# Notebook: antibody Fv variants against an SCP2 sterol-binding domain-containing protein

Target, SCP2 sterol-binding domain-containing protein from Robertmurraya: MLVELQKTVNEWNNRSHLLPFLKKASTVICIKSEDEVFFIHISKGNVELLLEGNHHIDAQLQGKKDHLLSLLRGEFKLRQAMVSNLVTLQASFRTTLYLETMFFLVKPYKLVDNI

Starting antibody Fv, each chain numbered sequentially from its own first residue: VH: EVQLQQSGGELAKPGASVKMSCKSSGYTFMKYLMHWAKQAAGAGLEWIGYISPLNGKAAYNAAFKGKATLAADKSSSTAYMAAAALTSEDSAVYYCARSKQGRLDYWGQGTTLTVSS VL: DVLMTQAPLTLPVSLGDQASISCRSSQALQSSNGNDGLEWYLQKPGQSPALLIYKVSNRFSGVPDRFSGSGSGTDFTLKISRVEAEDLGVYYCFQSAHPPRTFGGGTKLEIK

Predicted starting complex, target first:
């Protein structure tokens, strides 16, 4: 799970058209599987993967490791995973929409200016 | 089995520096913070700080800022603590401990530092 | 810094007695997400500290059920229902809710 999380975080940081969207957010996301917990911290246009949180969280995304990996690889959308009970997300409505957008924009749809 | 093997005891002169190690095995080193604590003879435990092997960032108790430096080497699964400008007050047993969500679930055996006056 | 105050400093007991150790924090340890970052550690003579209890009341793997933790806010208690010889040593509470993380001063459990 660590490798896929690091890839996702790197992609969020490296896509320049996401920067205005990242700058608007101050969000801490707990990603939890059956035996692993990680944190993604979005602040001031930057995304950081952390091993522990020592503050409040805005979202908790929980599921089996394989389902979380499939989500991170873009094999299904976050909303599809939630409706199918493959993952659960505890967050406000605004944070949920934000995360659905961030996961969608990273995988498998590449953000390019198409005519 | 999770194990934390610390380096052997150190004898140092005042003003010197020391670097001690904590080699981990039995788990994925990059997935957990490594904490350090000090215990002077006849005293309780003091939290020094932690190092994240994931990003190389450390956090320190203000009392140890400038005294202690924490590092991690992913390739050897080893955490390090260096201490500078040693005095007799730095004489203590130093422990490393693995952190899982704030709990220090596994501890090394300790490294005894003696600073001769 | 969050000050962790333990009482008593020394607790003499007979084998088979119940023992109770208190830990008080200078600030509430409960965060807005409900995380009570309070743990108990035992350091047996000549050994490294070992985790006993985390999140106030959860026993770590391999810890006997004669150990129980309780409390909330600023007041926490570790109880040993029947003290055995292997329980002797120094008990520390530890908070991880507020930086910097801090230990209590310790309580020495010893035989009368």
């Amino acid at each position: 799970m660590l490798v896929e999380l690091q890839k996702t975080v790197n992609e969020w940081n490296n896509r320049s058209h996401l920067l205005p969207f990242l700058k608007k957010a101050s969000t801490v996301i707990c990603i939890k599987s059956e035996d692993e917990v990680f944190f993604i911290h979005i602040s001031k246009g930057n995304v950081e993967l952390l091993l522990e949180g020592n503050h409040h969280i805005d979202a908790q995304l929980q599921g089996k490791k394989d389902h979380l990996l499939s989500l991170l690889r873009g094999e299904f959308k976050l909303r599809q995973a939630m409706v199918s009970n493959l993952v659960t997300l505890q967050a406000s409505f605004r944070t949920t929409l934000y995360l659905e957008t961030m996961f969608f924009l990273v995988k498998p749809y590449k953000l390019v200016d198409n005519i | 089995e999770v194990q934390l093997q610390q380096s052997g005891g150190e004898l140092a002169k005042p003003g010197a520096s020391v670097k001690m190690s904590c080699k981990s095995s039995g788990y994925t080193f990059m997935k957990y913070l490594m904490h350090w604590a000090k215990q002077a003879a006849g005293a309780g435990l003091e939290w020094i700080g932690y190092i994240s092997p994931l990003n190389g960032k450390a956090a320190y108790n203000a009392a140890f800022k400038g005294k202690a430096t924490l590092a991690a080497d992913k390739s050897s699964s080893t955490a390090y603590m260096a201490a500078a400008a040693l005095t007799s007050e730095d004489s203590a047993v130093y422990y490393c401990a693995r952190s899982k969500q704030g709990r220090l679930d596994y501890w090394g055996q300790g490294t005894t530092l003696t600073v001769s006056s | 810094d969050v000050l962790m105050t333990q009482a008593p400093l020394t607790l003499p007991v007979s084998l088979g007695d119940q023992a109770s150790i208190s830990c008080r924090s200078s600030q509430a340890l409960q965060s807005s997400n409900g995380n009570d970052g309070l743990e108990w550690y035992l350091q047996k003579p000549g050994q490294s500290p070992a985790l006993l209890i985390y999140k106030v009341s959860n026993r770590f793997s391999g810890v006997p059920d004669r150990f129980s933790g309780s409390g909330s806010g600023t007041d926490f208690t570790l109880k040993i229902s029947r003290v055995e010889a292997e329980d002797l040593g120094v008990y520390y509470c530890f908070q991880s809710a507020h930086p910097p993380r801090t230990f209590g001063g310790g309580t020495k459990l010893e035989i009368k």

Structures and outcomes alike are computed here: every effect on binding is a plausible guess from a structure prediction model, not a measurement.

## 1. Heavy-chain S52N/K100R with light-chain P99D

This variant changed three loop positions of the starting design at once: heavy-chain S52N in CDR-H2, heavy-chain K100R in CDR-H3 and light-chain P99D in CDR-L3. It was strongly disfavored by the calculation, and the starting design stayed the current lead. Before the change, S52 lightly touched the target's L51, K100 its E52 and P99 its N54. The variant was given no reliable placement on the target, so its contacts could not explain the loss. K100R kept the positive charge, while P99D introduced a negative one, but the three mutations were not separated and none can be blamed.

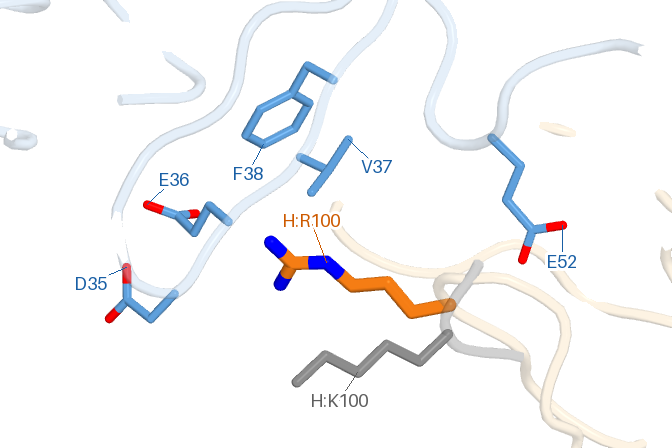
Close-up of heavy-chain K100R with target residues D35, E36, V37, F38 and E52; the old side chain is gray, the new one orange and the target's residues blue. Here and below, any dashes link polar atoms that lie close in one sampled model; the text follows the consensus of the predictions, so the two can differ.

## 2. Heavy-chain L33H

This single mutation sat in CDR-H1 of the starting design. It came out behind in the prediction, by a plain margin, and was not carried forward. L33 had rested against the target's L51 and E52. H33 covered those two and L50, and its side chain added hydrogen bonds to E52 and to the backbone of L51. Heavy-chain H35 also gained a hydrogen bond to E52, but the backbone hydrogen bonds from heavy-chain Q101 and G102 to E52 disappeared. The new polar contacts suit a histidine beside an acidic residue, so the contacts alone do not settle why the variant fell behind.

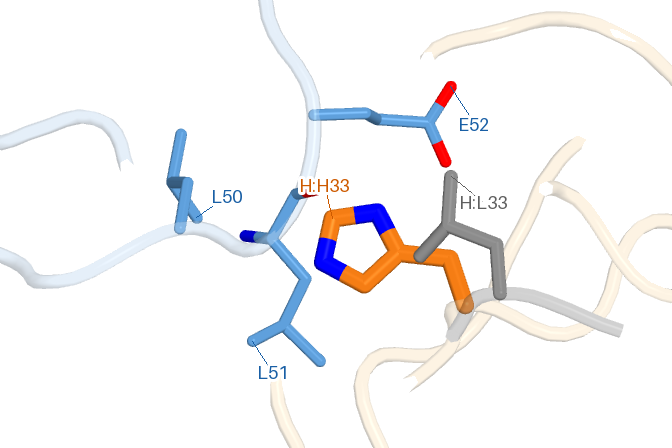
Close-up of heavy-chain L33H with target residues L50, L51 and E52.

## 3. Heavy-chain L33F

The same position of the starting design now received phenylalanine. The result was a large predicted loss, and the current lead did not change. L33 had lain against the target's L51 and E52; with F33 the model found no dependable arrangement of the two proteins. Phenylalanine is bulkier than leucine and, unlike histidine, offers no polar group to E52, which may have made it a poor fit.

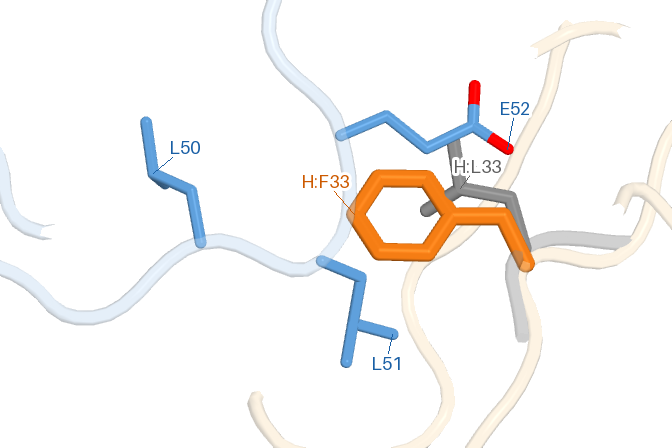
Close-up of heavy-chain L33F, laid onto the earlier design's pose, with target residues L50, L51 and E52.

## 4. Heavy-chain L33R

Arginine was the next residue placed at position 33 of the starting design. Predicted affinity fell sharply, so L33 was retained. A positive charge near the target's acidic E52 looks attractive on paper, yet the variant had no trustworthy pose in which to see such a pairing. Arginine is also longer than leucine and charged beside the greasy L51, a possible reason for the failure.

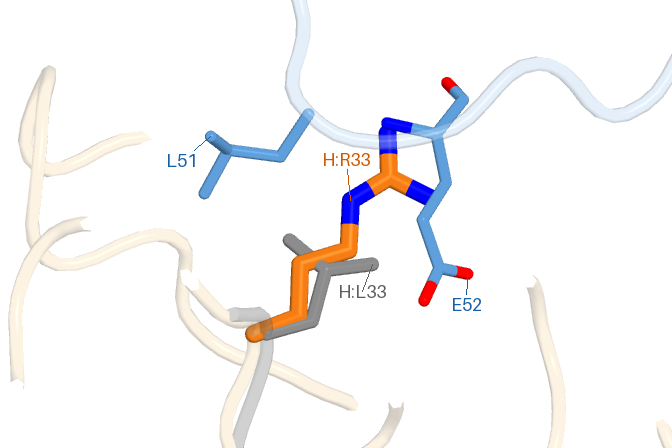
Close-up of heavy-chain L33R, laid onto the earlier design's pose, with target residues L51 and E52.

## 5. Light-chain S32N

This mutation exchanged one small polar residue for a longer one in CDR-L1 of the starting design. It was favored by the calculation, a plain gain, and became the current lead. S32 had made only slight contact with the target's H56. N32 lay against H56, formed a hydrogen bond from its side chain to the backbone of I57, and paired with I57 backbone to backbone. Asparagine's longer amide side chain probably helped it reach this stretch. Elsewhere, heavy-chain K31 came to rest on the target's L2, and heavy-chain K100 gained a backbone hydrogen bond to E52.

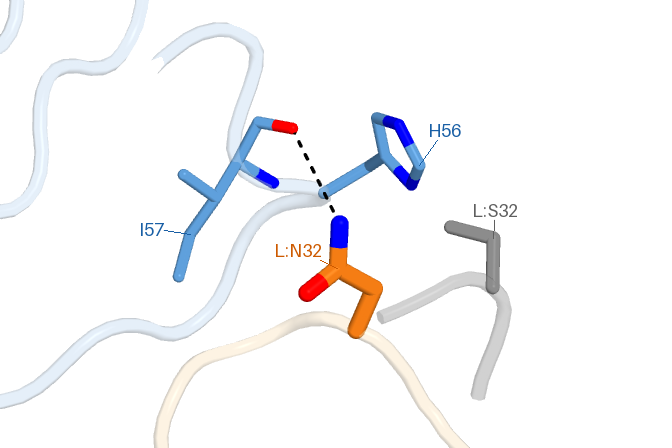
Close-up of light-chain S32N, with the old binder laid onto the new pose, and target residues H56 and I57.

## 6. Light-chain H98Y

Made on the lead carrying light-chain N32, this mutation changed a CDR-L3 residue. The prediction came out essentially level, and H98 was kept. Neither H98 nor Y98 held a lasting contact with the target, which fits the lack of any clear effect: a larger aromatic ring brings little if it meets nothing.

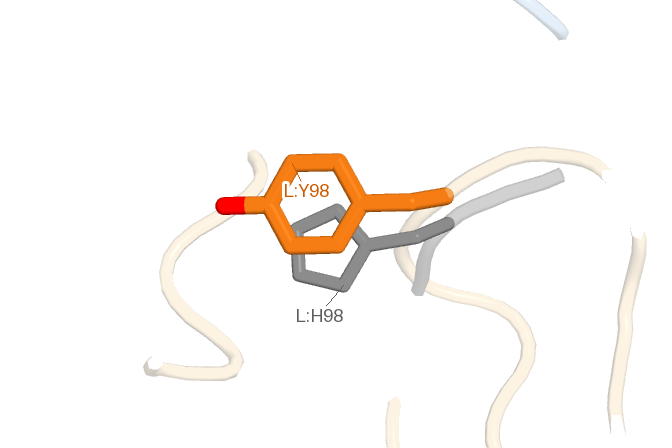
Close-up of light-chain H98Y, with no target residue close enough to be drawn.

## 7. Heavy-chain K100Y with light-chain N32K/N35Y

Three mutations were made together on the same lead: K100Y in CDR-H3, and N32K and N35Y in CDR-L1. The variant fell far behind in the prediction and was dropped. K100 had reached the backbone of the target's D35 with its side chain and E52 with its own backbone; Y100 instead formed a hydrogen bond to E36. K32 kept only a light touch on I57, losing N32's hydrogen bonds there and its contact with H56. Y35 gave up a hydrogen bond to the backbone of G53 and settled against F39. Heavy-chain K31 also lost its salt bridge with E36. Several polar links were thus given up together, a likely contributor to the drop, though no single mutation was isolated.

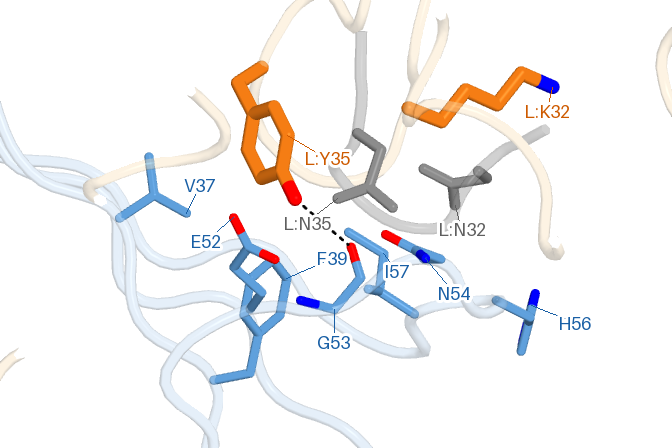
Close-up of light-chain N32K/N35Y with target residues V37, F39, E52, G53, N54, H56 and I57.

## 8. Heavy-chain L33H with light-chain H98Y

This variant paired two mutations already seen, now on the lead with light-chain N32. It was disfavored, again plainly, and the lead stood. H33 once more lay along the target's L50, L51 and E52, with side-chain hydrogen bonds to E52 and to the backbone of L51. Y98 still met nothing steadily. Among the losses were heavy-chain K31's salt bridge with E36 and heavy-chain Y50's hydrogen bond to N54. Since H98Y alone had been neutral on this lead, L33H may account for much of the deficit, but it was not tested alone here.

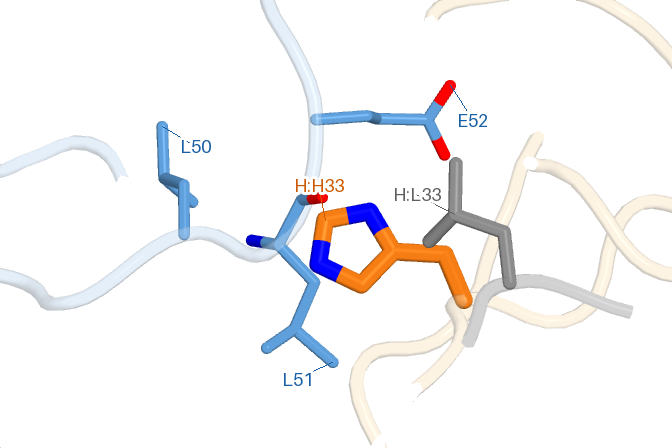
Close-up of heavy-chain L33H with target residues L50, L51 and E52.

## 9. Heavy-chain Y32M with light-chain N32V/G34Y

One CDR-H1 mutation and two in CDR-L1 were combined on the same lead. Predicted affinity fell plainly, and none was carried forward. Heavy-chain M32 touched the target's L51 as lightly as Y32 had. Light-chain V32 shifted onto H55 and lost N32's hydrogen bonds to I57, while Y34 gained broad contact with V37 and F39. Valine's side chain cannot form hydrogen bonds, so the added greasy contact may not have repaid the lost polar ones.

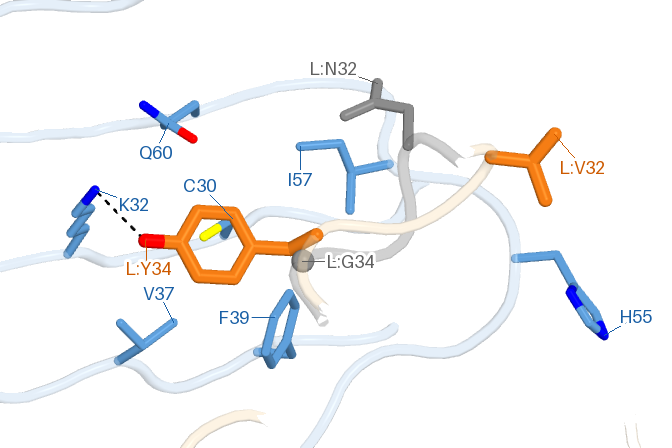
Close-up of light-chain N32V/G34Y with target residues C30, K32, V37, F39, H55, I57 and Q60.

## 10. Heavy-chain S52A

This mutation removed only a hydroxyl group from CDR-H2 of the current lead. The calculation nevertheless returned a large predicted loss, and S52 remained. Serine had made just slight contact with the target's L51, and the alanine variant received no reliable placement. The contacts do not explain so large a drop from so small a change.

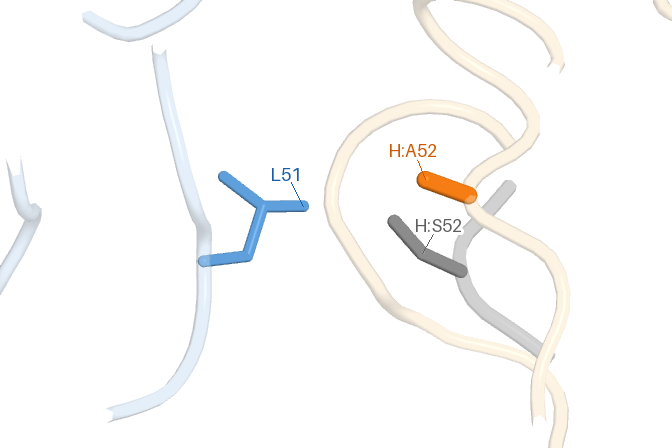
Close-up of heavy-chain S52A with target residue L51.

## 11. Heavy-chain Q101K with light-chain N32E

Two charged residues were introduced into the current lead, one in CDR-H3 and one in CDR-L1. The pair came out far behind in the prediction and was rejected. Q101 had given a backbone hydrogen bond to the target's E52; K101 lost it, lay against V37 and sat near the target's K32, where like charges repel. E32 kept the backbone pairing with I57 but lost N32's side-chain hydrogen bond and its contact with H56. Both changes look unhelpful, and their shares cannot be divided.

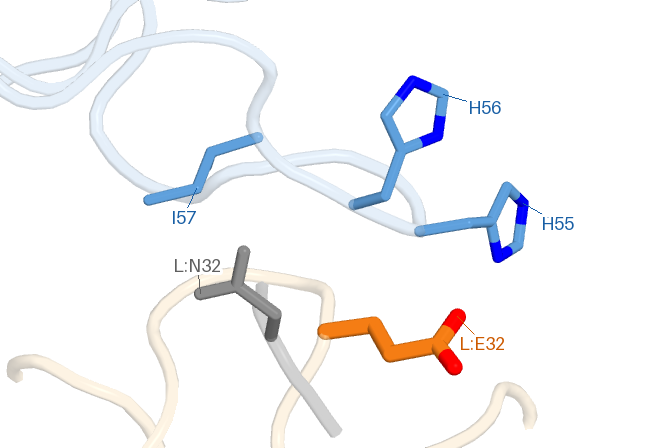
Close-up of light-chain N32E with target residues H55, H56 and I57.

## 12. Light-chain N33Y/H98Y

Two tyrosines entered the light chain of the current lead, in CDR-L1 and CDR-L3. The variant was favored by the calculation, a plain gain, and became the new lead. N33 had only grazed the target; Y33 spread over F39, H55, H56 and I57, and its side chain formed a hydrogen bond to the backbone of N54. Y98, idle in earlier variants, now lay against H55. Tyrosine can offer both an aromatic face and a polar hydroxyl, which plausibly suits this mixed surface. Light-chain N32 moved its backbone pairing from I57 to H55 and gained a hydrogen bond to H56. H98Y had been neutral alone, which points toward N33Y, but N33Y was never tested by itself.

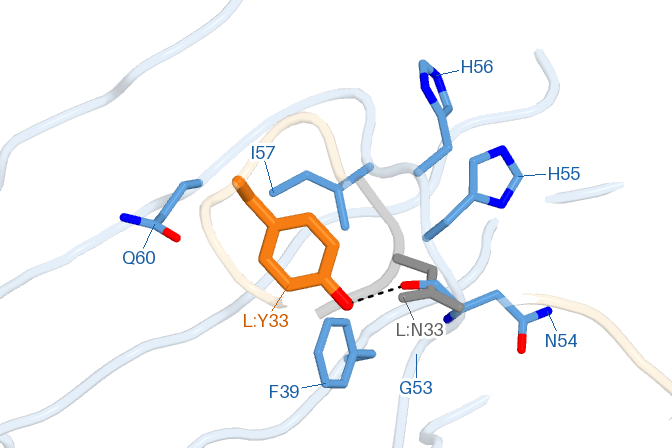
Close-up of light-chain N33Y, with the old binder laid onto the new pose, and target residues F39, G53, N54, H55, H56, I57 and Q60.

## 13. Heavy-chain L33H/S52N with light-chain Y98R

This variant placed three mutations on the lead carrying light-chain N32, Y33 and Y98. It came out ahead in the prediction, plainly, and took over as the lead. H33 made the same contacts with the target's L50, L51 and E52 as before. N52 formed side-chain hydrogen bonds to E48 and to the backbone of L49, where S52 had made only slight contact with L51. R98 stayed against H55 and added a hydrogen bond to it. Heavy-chain K57's salt bridge with E48 was lost, as were the backbone hydrogen bonds from heavy-chain Q101 and G102 to E52. The new polar contacts may have outweighed these. L33H had trailed twice in earlier backgrounds, so its value seems to depend on its surroundings, and the gain belongs to the trio.

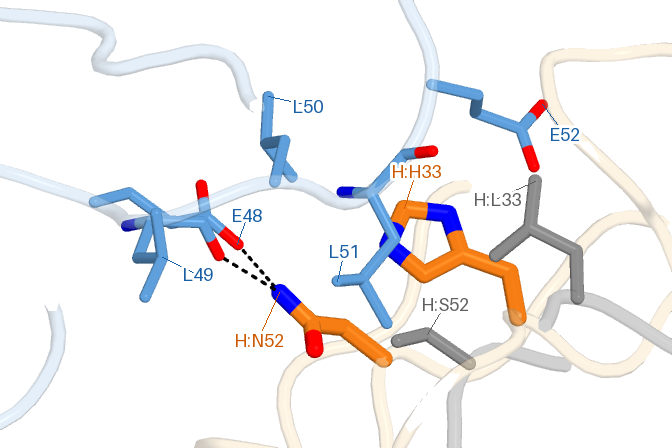
Close-up of heavy-chain L33H/S52N with target residues E48, L49, L50, L51 and E52.

## 14. Heavy-chain K31I/H33I with light-chain A97Q

Two isoleucines in CDR-H1 and a glutamine in CDR-L3 were tried on the new lead. The outcome was a large predicted loss, and the lead was unchanged. H33 had held hydrogen bonds to the target's E52 and the backbone of L51, and A97 had bonded to H55 through its backbone. The variant had no dependable pose to compare. Isoleucine's side chain cannot form hydrogen bonds, so losing H33's polar contacts may have contributed, but the three mutations were not separated.

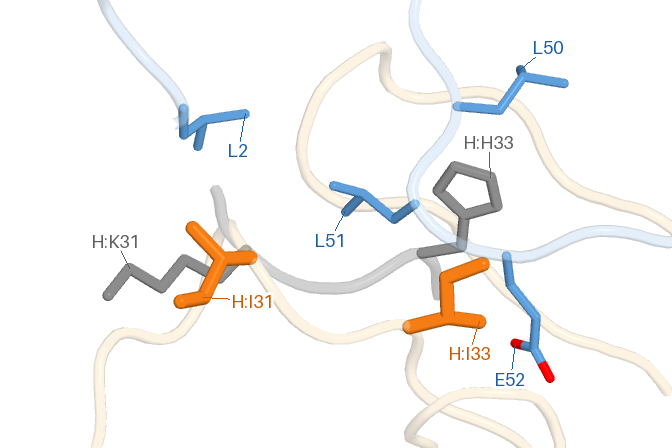
Close-up of heavy-chain K31I/H33I with target residues L2, L50, L51 and E52.

## Best design and what this target wants

The best design overall was the variant from trial 13, predicted to be far better than the start. It carries heavy-chain L33H/S52N and light-chain S32N/N33Y/H98R.

Final design: VH: EVQLQQSGGELAKPGASVKMSCKSSGYTFMKYHMHWAKQAAGAGLEWIGYINPLNGKAAYNAAFKGKATLAADKSSSTAYMAAAALTSEDSAVYYCARSKQGRLDYWGQGTTLTVSS VL: DVLMTQAPLTLPVSLGDQASISCRSSQALQSNYGNDGLEWYLQKPGQSPALLIYKVSNRFSGVPDRFSGSGSGTDFTLKISRVEAEDLGVYYCFQSARPPRTFGGGTKLEIK

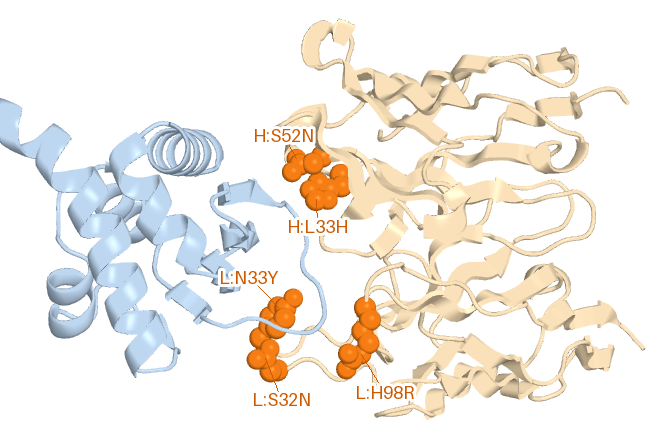
The whole final complex, with the target pale blue, the binder pale orange and the side chains that differ from the start shown as orange spheres.

On the heavy chain, the predictions favor polar side chains facing the target's acidic E48 and E52. In the final model, N52 and N55 bonded to E48, while H33, H35 and S99 bonded to E52. Position 33 needs care: histidine succeeded only alongside other changes, phenylalanine and arginine failed alone, and isoleucine failed in company. At position 52, alanine did badly alone; asparagine appeared in one losing trio and one winning one. Greasy L54 suits the target's L2, L49 and L51, although it was never varied.

On the light chain, asparagine at 32 has the clearest support: it beat serine alone, and variants replacing it with lysine, valine or glutamate all lost, though always with other mutations. Tyrosine at 33 is favored for its broad contact with F39 and the N54 to I57 stretch, with the caveat that it arrived with H98Y. At 98, arginine beside H55 is promising but not isolated. R101 kept its salt bridge with E52 in the final model and is worth preserving.

The predictions advise against giving up polar contacts for greasy bulk alone, against a lysine at heavy-chain 101 near the target's K32, and against assuming that a mutation will behave the same way in every background.